The target is a GIY-YIG domain-containing protein from Arthrobacter sp. SW1.

Target sequence: MPFAYMLRCSDGSYYVGSTQNLEIRLAQHQTGEGAAYTRRRRPVELVWFEEYARVDEAFAREKQVQGWSRAKREALIAGRYADLPRLSANRGSHGRQ

Starting binder: SKLEFVAEVRKKIEEAGDDPEAIAALIKELAEKFPEVVGDKYADEIANLDSVADQIDEFPEVYQKGLEHGLEIIKSLADKIEAE

Predicted starting complex, target first:
């Protein structure tokens, strides 16, 4: 099953990836058998994931999220992606879009 | 120095040319080396490059797109270091 996913690292940075087996990949990151970046920044927390039917869909989403600002990634984590315009207004003086 | 490292990076990009295996090897090499040179300053870009390197061979269907994406990250990092 292709997934795109995001980890929050111990230093507050984010790691975005894709994988065909999220459970195995997350375990690798947690035990230090994953990527070098996350190994040095454990513990890591899975903060977002989405399942896709196709690998190219998961990869395209990964690339998209890797290009997003920290604010957009935070909104994605909170399940507020569709609310980004409202979130901007809500972060203003009256807290609504 | 950081500028000597960037010069080496650009030379290796040119030497790899259009050879997919050489590009993949370069992505994997630089994912390990950039953190040693720049520390935490470009953490998001380092994380993205490391992610590409970690999974480049996993998905044959997107292999070429992965190579292109990895090179874009490398070139962006090199540009940022030179702009310092």

Every structure and effect on binding described here comes from computation, not experiment.

## Ala43 and Ala47

The binder bearing Ala43→Phe and Ala47→Asp is predicted to stick to the target far worse than the starting design, which remains the current lead. In the lead, Ala43 grazes the target's Ser13 and Tyr37, and Ala47 rests against Tyr37. The variant has no reliable bound structure, so added bulk or a partly buried charge are only possible causes.

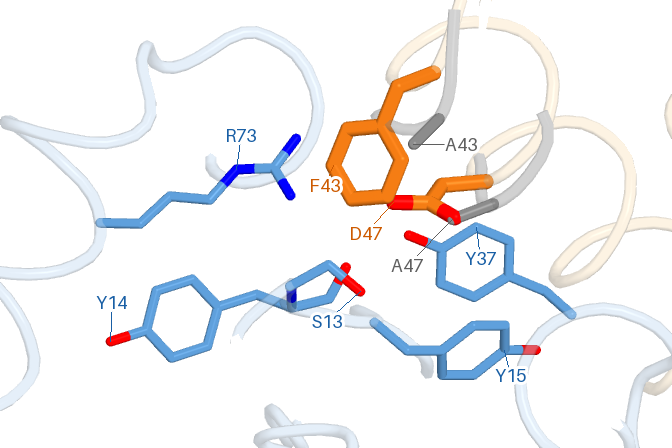
Ala47→Asp and Ala43→Phe near target Ser13, Tyr14, Tyr15 and Tyr37, with old side chains gray, new ones orange and target residues blue. Throughout, dashed lines are the polar contacts of just the one model drawn; the text goes by what most predictions agree on, which may be fewer bonds.

## Asp44 and Glu58

Asp44→Ser with Glu58→Leu is computed to be strongly unfavorable for binding. The binder's Asp44 forms a salt bridge with target Arg73, which the neutral serine only brushes. Position 58 has no lasting contact before or after, so the lost charge pair is the more visible suspect.

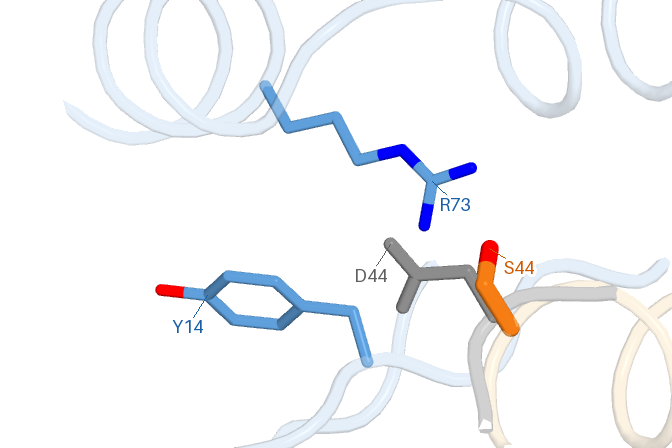
Asp44→Ser beside target Tyr14 and Arg73.

## Ala43 and Glu61

What Ala43→Trp and Glu61→Trp produce is much weaker predicted binding. Both original residues lie at the fringe, Ala43 by target Ser13 and Tyr37, and Glu61 by target Val55. Large rings may not fit there, but the model gives no dependable placement to check.

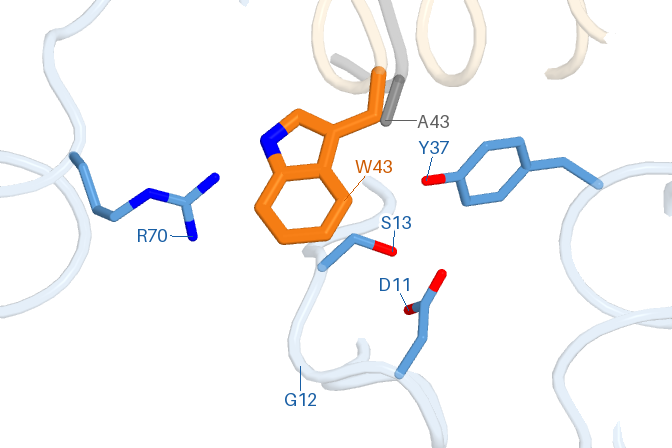
Ala43→Trp near target Asp11, Gly12, Ser13 and Tyr37.

## Ser51 and Asp54

According to the prediction, the Ser51→Ala, Asp54→Glu variant binds worse than the current lead. Alanine still sits against target Tyr15 but lacks the hydroxyl that hydrogen-bonds to the target's Val16 backbone and Glu62. Glu54 preserves the salt bridge to target Arg25 and the contact with Ala35, and binder Glu58 also pairs with Arg25. The lost hydrogen bonds may contribute to the decline.

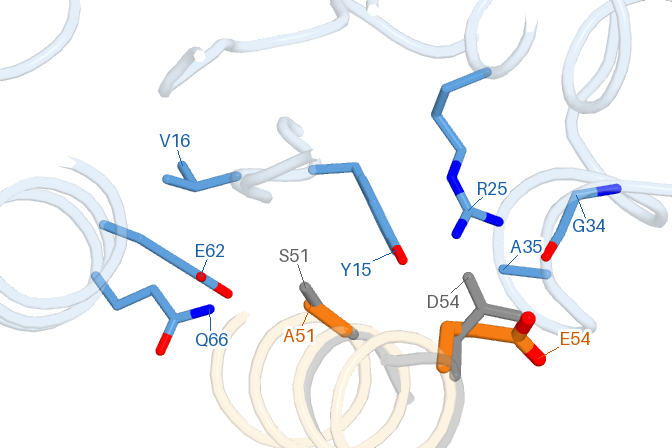
Ser51→Ala and Asp54→Glu with target Tyr15, Val16, Arg25, Ala35 and Glu62.

## Glu58 and Phe59

Glu58→Asn and Phe59→Asp leave the binder's predicted affinity about the same, and neither is kept. The binder's Phe59 lies across target Ser18, Thr19, Gln20 and Val55, whereas aspartate hydrogen-bonds to Gln20. Binder Gln55 gains contact with the target's Phe59, binder Val62 slips off target Val55 and Asp56, and position 58 stays unengaged. This largely polar patch apparently does not require a ring.

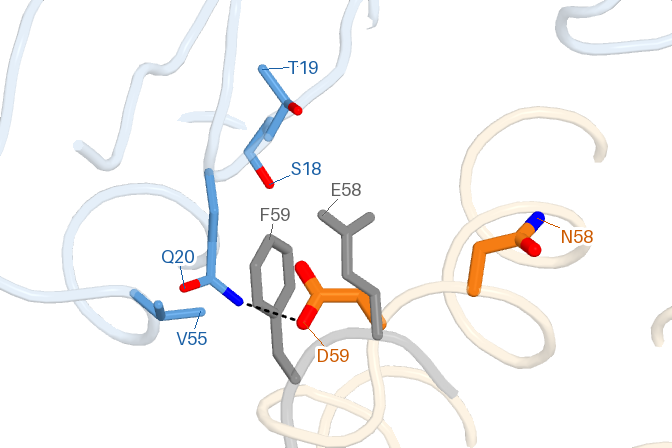
Phe59→Asp and Glu58→Asn near target Ser18, Thr19, Gln20 and Val55.

## Asn48 and Gly66

With Asn48→Gln and Gly66→Ala, the binder is expected to hold the target far less well than the current lead does. Gln48 retains asparagine's packing and backbone hydrogen bond with target Gln66. Ala66 settles against target Phe59, which binder Lys65 leaves. Binder Asp50 newly touches target Ala35 and Ala36, and Glu58 bonds to target Thr19. These contacts do not explain so large a loss.

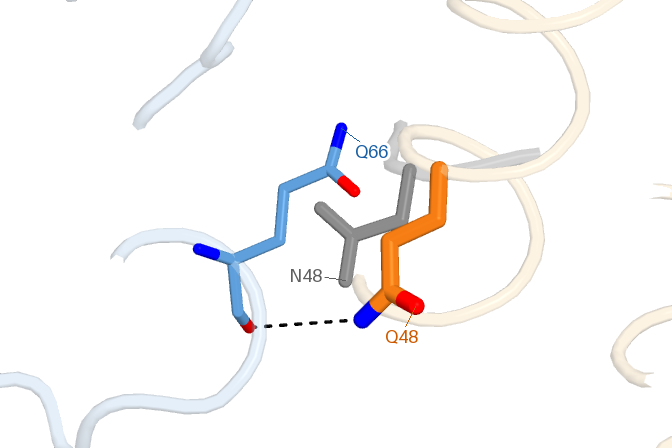
Asn48→Gln beside target Gln66.

## Asp44 and Lys65

For Asp44→Tyr with Lys65→Arg, the modelled effect on binding is unfavorable. Tyrosine gives up the salt bridge to target Arg73 and only skims that residue and Trp68. Arg65 lies against target Phe59 as lysine does, and binder Glu58 gains contact with target Thr19. As with serine at 44, removing the charge is a plausible cause, though not an isolated one.

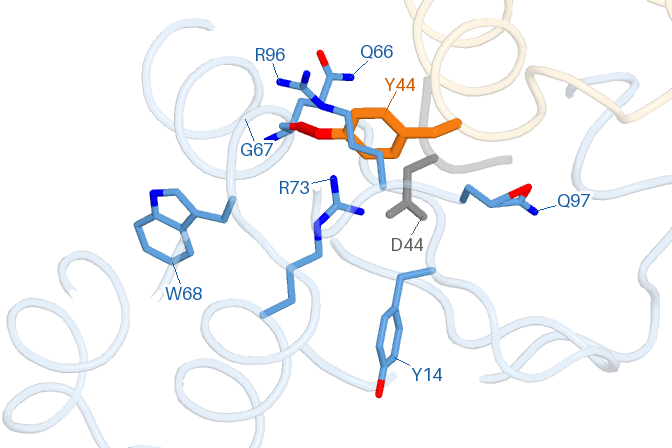
Asp44→Tyr near target Tyr14, Trp68 and Arg73.

## Ala47, Ser51 and Gln55

Ala47→Met, Ser51→Arg and Gln55→Thr yield far weaker computed binding, with no trustworthy complex. In the current lead, these positions follow one face of helix 3: Ala47 meets target Tyr37, Ser51 bonds to target Val16 and Glu62, and Gln55 to target Ser18 and Glu62. Long side chains at 47 and 51 could hold the helix away from the target's strands.

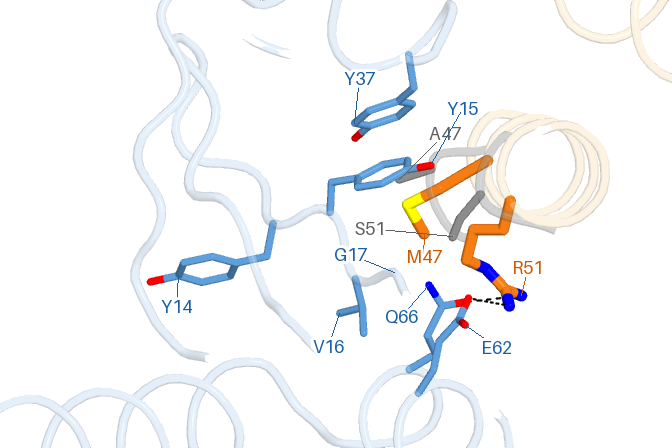
Ser51→Arg and Ala47→Met with target Tyr15, Val16, Tyr37 and Glu62.

## Ala47 and Ser51

The Ala47→Arg, Ser51→Thr variant is predicted to bind far worse than the current lead, and its position on the target is uncertain. Arginine is much larger than the alanine beside target Tyr37. Threonine keeps a hydroxyl but adds a branch where serine fits among target Tyr15, Val16 and Glu62. Either could cause crowding.

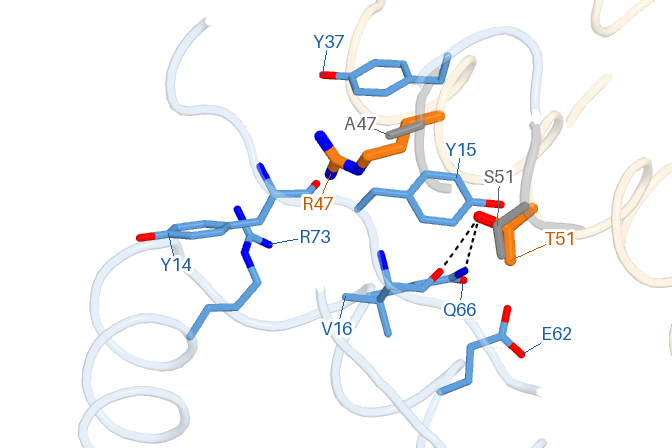
Ser51→Thr and Ala47→Arg with target Tyr15, Val16, Tyr37 and Glu62.

## Ser51, Gln55 and Lys65

Ser51→Ala, Gln55→Arg and Lys65→Leu make little difference to the binder's expected affinity, so the lead stays. Ala51 again loses serine's hydrogen bonds. Arg55 bonds to the target's Ser18, though no longer to its backbone, lies against its Phe59 and forms a salt bridge with its Glu62. Leu65 maintains contact with target Phe59, and binder Glu58 bonds to target Thr19. The new charge pair may offset the missing hydroxyl.

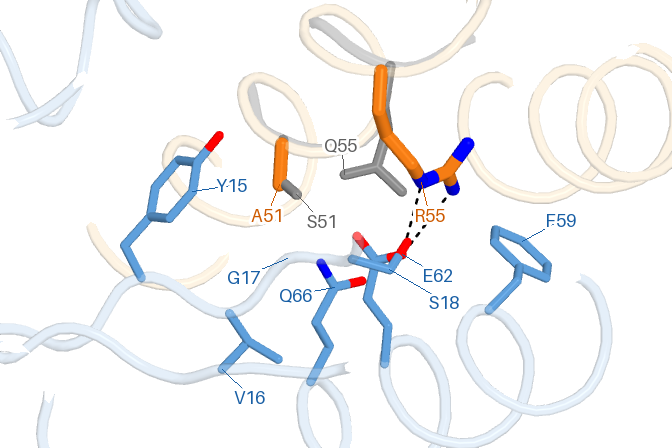
Ser51→Ala and Gln55→Arg with target Tyr15, Val16, Ser18, Phe59 and Glu62.

## Asn48 and Glu58

The binder carrying Asn48→His and Glu58→Leu sticks far worse than the current lead in the prediction. Histidine touches target Lys63 and Gln66 but loses asparagine's hydrogen bond to the Gln66 backbone, while Leu58 finds no partner. Binder Ile46, Ser51 and Asp54 lose their packing against target Tyr37, Tyr15 and Ala35, respectively. Despite a new salt bridge from binder Glu32 to target Arg39, helix 3 seems less well seated.

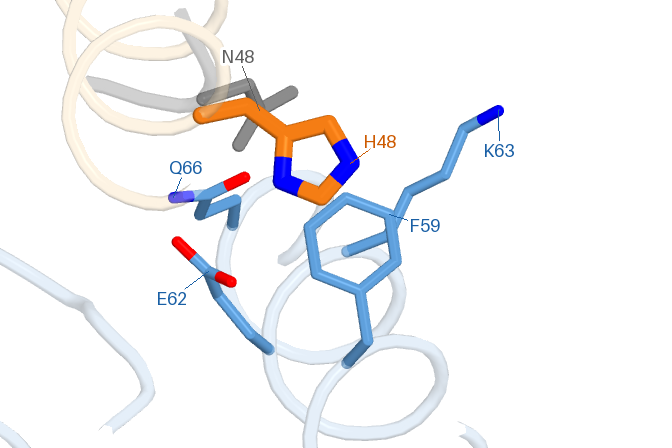
Asn48→His near target Lys63 and Gln66, with the old binder laid onto the new pose.

## Ala47 and Gln55

Ala47→Leu with Gln55→Asn is predicted to be highly unfavorable, and no convincing bound arrangement emerges. Leucine adds bulk beside target Tyr37, and the shorter asparagine may not reach glutamine's partners, target Ser18 and Glu62. The two effects cannot be separated.

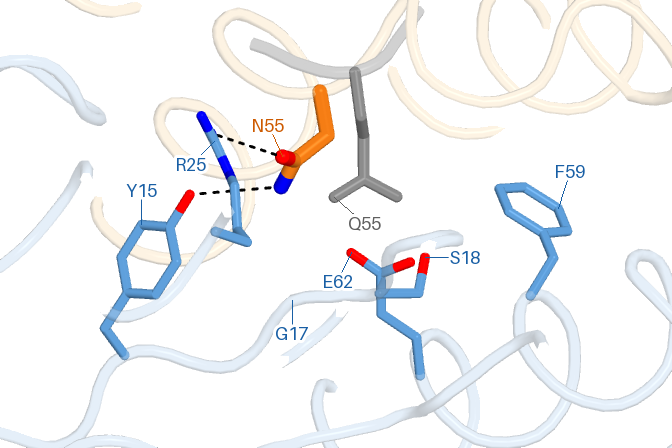
Gln55→Asn near target Ser18, Arg25 and Glu62.

## Phe59, Glu61 and Gly66

The product of Phe59→His, Glu61→Ile and Gly66→Val is much weaker modelled binding. In the current lead, binder Phe59 covers the patch around target Gln20, Glu61 grazes target Val55, and Gly66 grazes target Phe59. Branched side chains might disturb the binder's loop or helix 4, but without a credible complex the cause remains open.

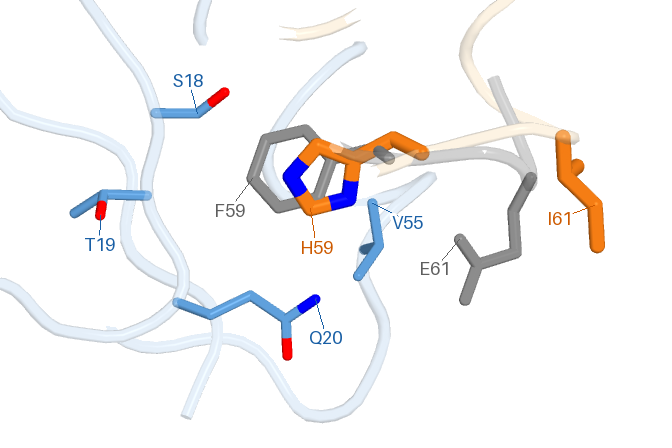
Phe59→His and Glu61→Ile near target Thr19, Gln20 and Val55, with the variant laid onto the earlier design's pose.

## Phe5 and Ala47

According to the prediction, the Phe5→Tyr, Ala47→Ser variant binds better than the current lead and replaces it, carrying both mutations forward. Ser47 retains alanine's contact with target Tyr37 and adds a hydrogen bond to the target's Tyr14 backbone. A small hydroxyl seems to suit a site where every larger residue accompanied a steep decline. Position 5 has no persistent target contact, making serine the likelier contributor, although neither mutation is tested alone.

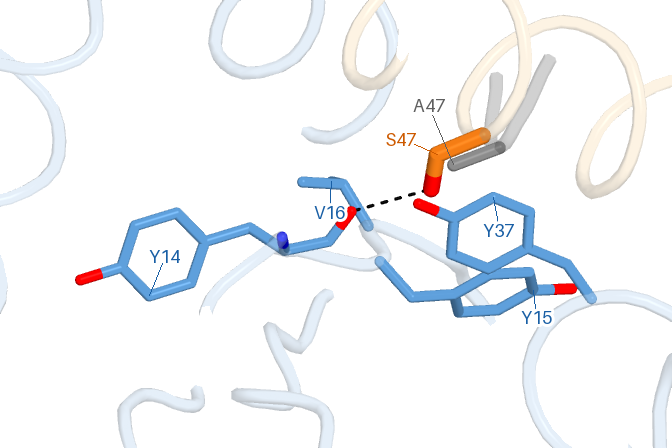
Ala47→Ser with target Tyr14, Tyr15, Val16 and Tyr37.

## Phe59 and His69

Phe59→Ala and His69→Asn make the binder's predicted grip far weaker than the current lead's. Alanine abandons the ring's packing on target Thr19 and Gln20 and scarcely reaches Val55; unlike aspartate, it offers no side-chain hydrogen bond in exchange. Asn69 still touches target Lys63 but loses histidine's bond to target Gln66. New contacts from binder Gln55 and Glu58 apparently do not compensate.

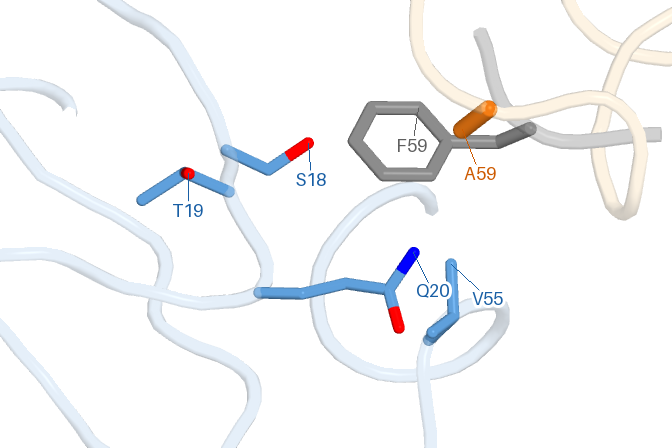
Phe59→Ala near target Ser18, Thr19, Gln20 and Val55.

## Ser51 and Lys65

Bearing Ser51→Asn and Lys65→Arg, the binder is computed to attach far more weakly than the current lead. Asn51 preserves serine's contacts with target Tyr15, Val16 and Glu62 and adds a hydrogen bond to Tyr15. Arg65 stays against target Phe59, and binder Asp50 gains contacts with target Ala35 and Ala36. The contacts do not account for the loss, though asparagine may be a tight fit.

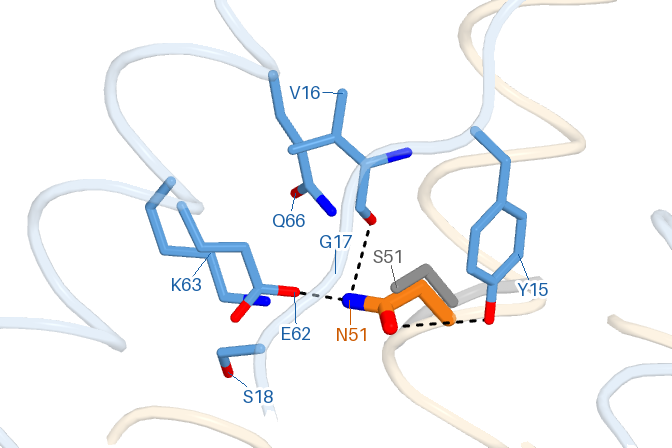
Ser51→Asn with target Tyr15, Val16 and Glu62.

## Ala43, Asp50 and His69

Ala43→Val, Asp50→Phe and Asp-for-histidine mutation His69→Asp are together unfavorable in the model. Val43 remains peripheral. Phe50 lies against target Ala36 and Tyr37 but cannot make aspartate's bond to the Tyr37 backbone, and Asp69 loses the bond to target Gln66. Binder Asp54 also loses its salt bridge to target Arg25, and Gln55 its bond to the target's Ser18 side chain. These polar losses seem to outweigh the added packing and a salt bridge from binder Glu32 to target Arg40.

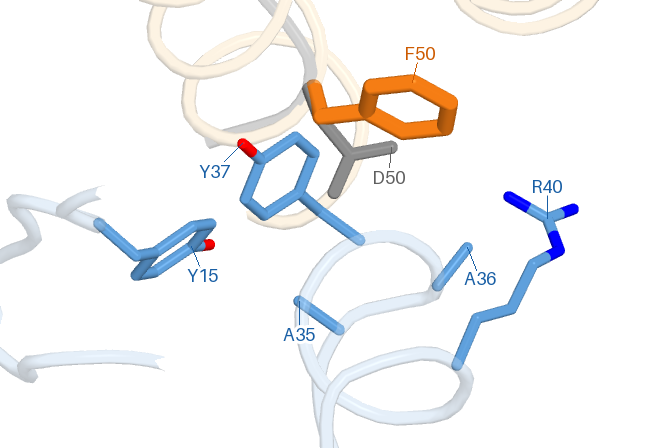
Asp50→Phe near target Ala35, Ala36, Tyr37 and Arg40.

## Gln55, Phe59 and Gly66

What Gln55→Arg, Phe59→Asp and Gly66→Arg produce is tighter predicted binding, and all three pass into the new lead. Asp59 replaces the ring's broad contact with a hydrogen bond to target Gln20 while still touching Val55, which binder Glu61 now also meets. Arg66 lies against the target's Phe59, which glycine only grazes, and long arginine side chains pack well on aromatic rings. Arg55, however, loses glutamine's bonds to target Ser18 and Glu62 and sits near the like-charged target Arg25. The gain belongs to the combination.

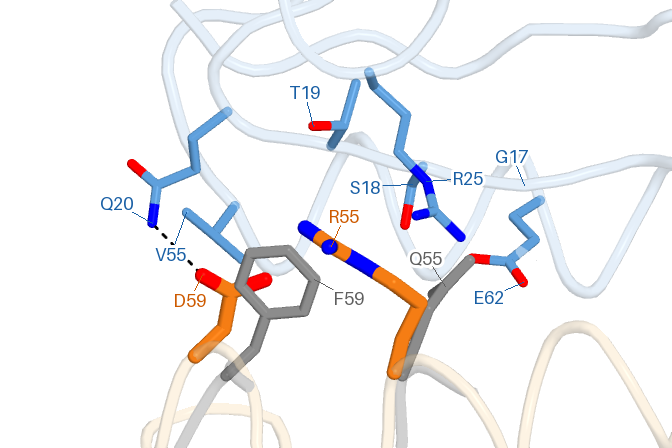
Phe59→Asp and Gln55→Arg with target Ser18, Gln20, Arg25, Val55 and Glu62.

## Asp40, Arg66 and His69

The Asp40→Val, Arg66→Tyr, His69→Leu variant is predicted to bind far worse than the current lead and has no well-defined placement. In the lead, Asp40 makes no lasting contact, Arg66 rests on target Phe59, and His69 touches target Phe59 and Lys63 while bonding to Gln66. Leucine cannot supply that hydrogen bond, which is one possible cause.

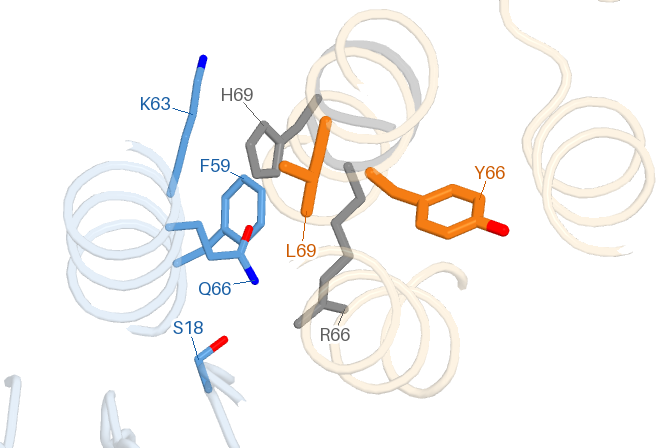
His69→Leu and Arg66→Tyr near target Phe59, Lys63 and Gln66, with the variant laid onto the earlier design's pose.

## The resulting binder

The best design carries Phe5→Tyr, Ala47→Ser, Gln55→Arg, Phe59→Asp and Gly66→Arg. It is predicted to bind far better than the starting design, with a confidently modelled interface.

Final binder: SKLEYVAEVRKKIEEAGDDPEAIAALIKELAEKFPEVVGDKYADEISNLDSVADRIDEDPEVYQKRLEHGLEIIKSLADKIEAE

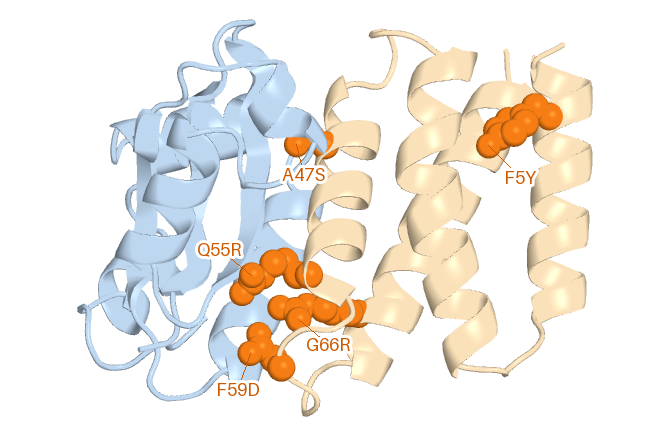
The whole final complex, with the target pale blue, the binder pale orange and side chains that differ from the start as orange spheres.

## What the target wants

The predictions favor compact polar side chains along binder helix 3. Ser47 and Ser51 bond to the backbone of target Tyr14 and Val16, with Ser51 also reaching target Glu62. Asn48 and Asp50 bond to the backbone of target Gln66 and Tyr37, Asp54 pairs with target Arg25, and Ile46 packs against Tyr37.

Further along, the predictions favor a hydrogen-bond partner for target Gln20 at binder position 59, where aspartate serves and phenylalanine is also workable. Binder Val62, Lys65, Arg66 and His69 cover the target's Phe59, and His69 also bonds to target Gln66. Binder Arg55 near target Arg25, and Glu61 near target Asp56, remain like-charge pairings of uncertain value.

The predictions disfavor anything larger than serine at binder positions 47 and 51, large rings at 43, shorter side chains at 55, and replacing Asn48 or His69. Variants lacking Asp44 also fare worse, although its salt bridge is not among the final contacts. Because every variant combines mutations, these preferences are inferences, and extra contacts alone do not guarantee better predicted binding.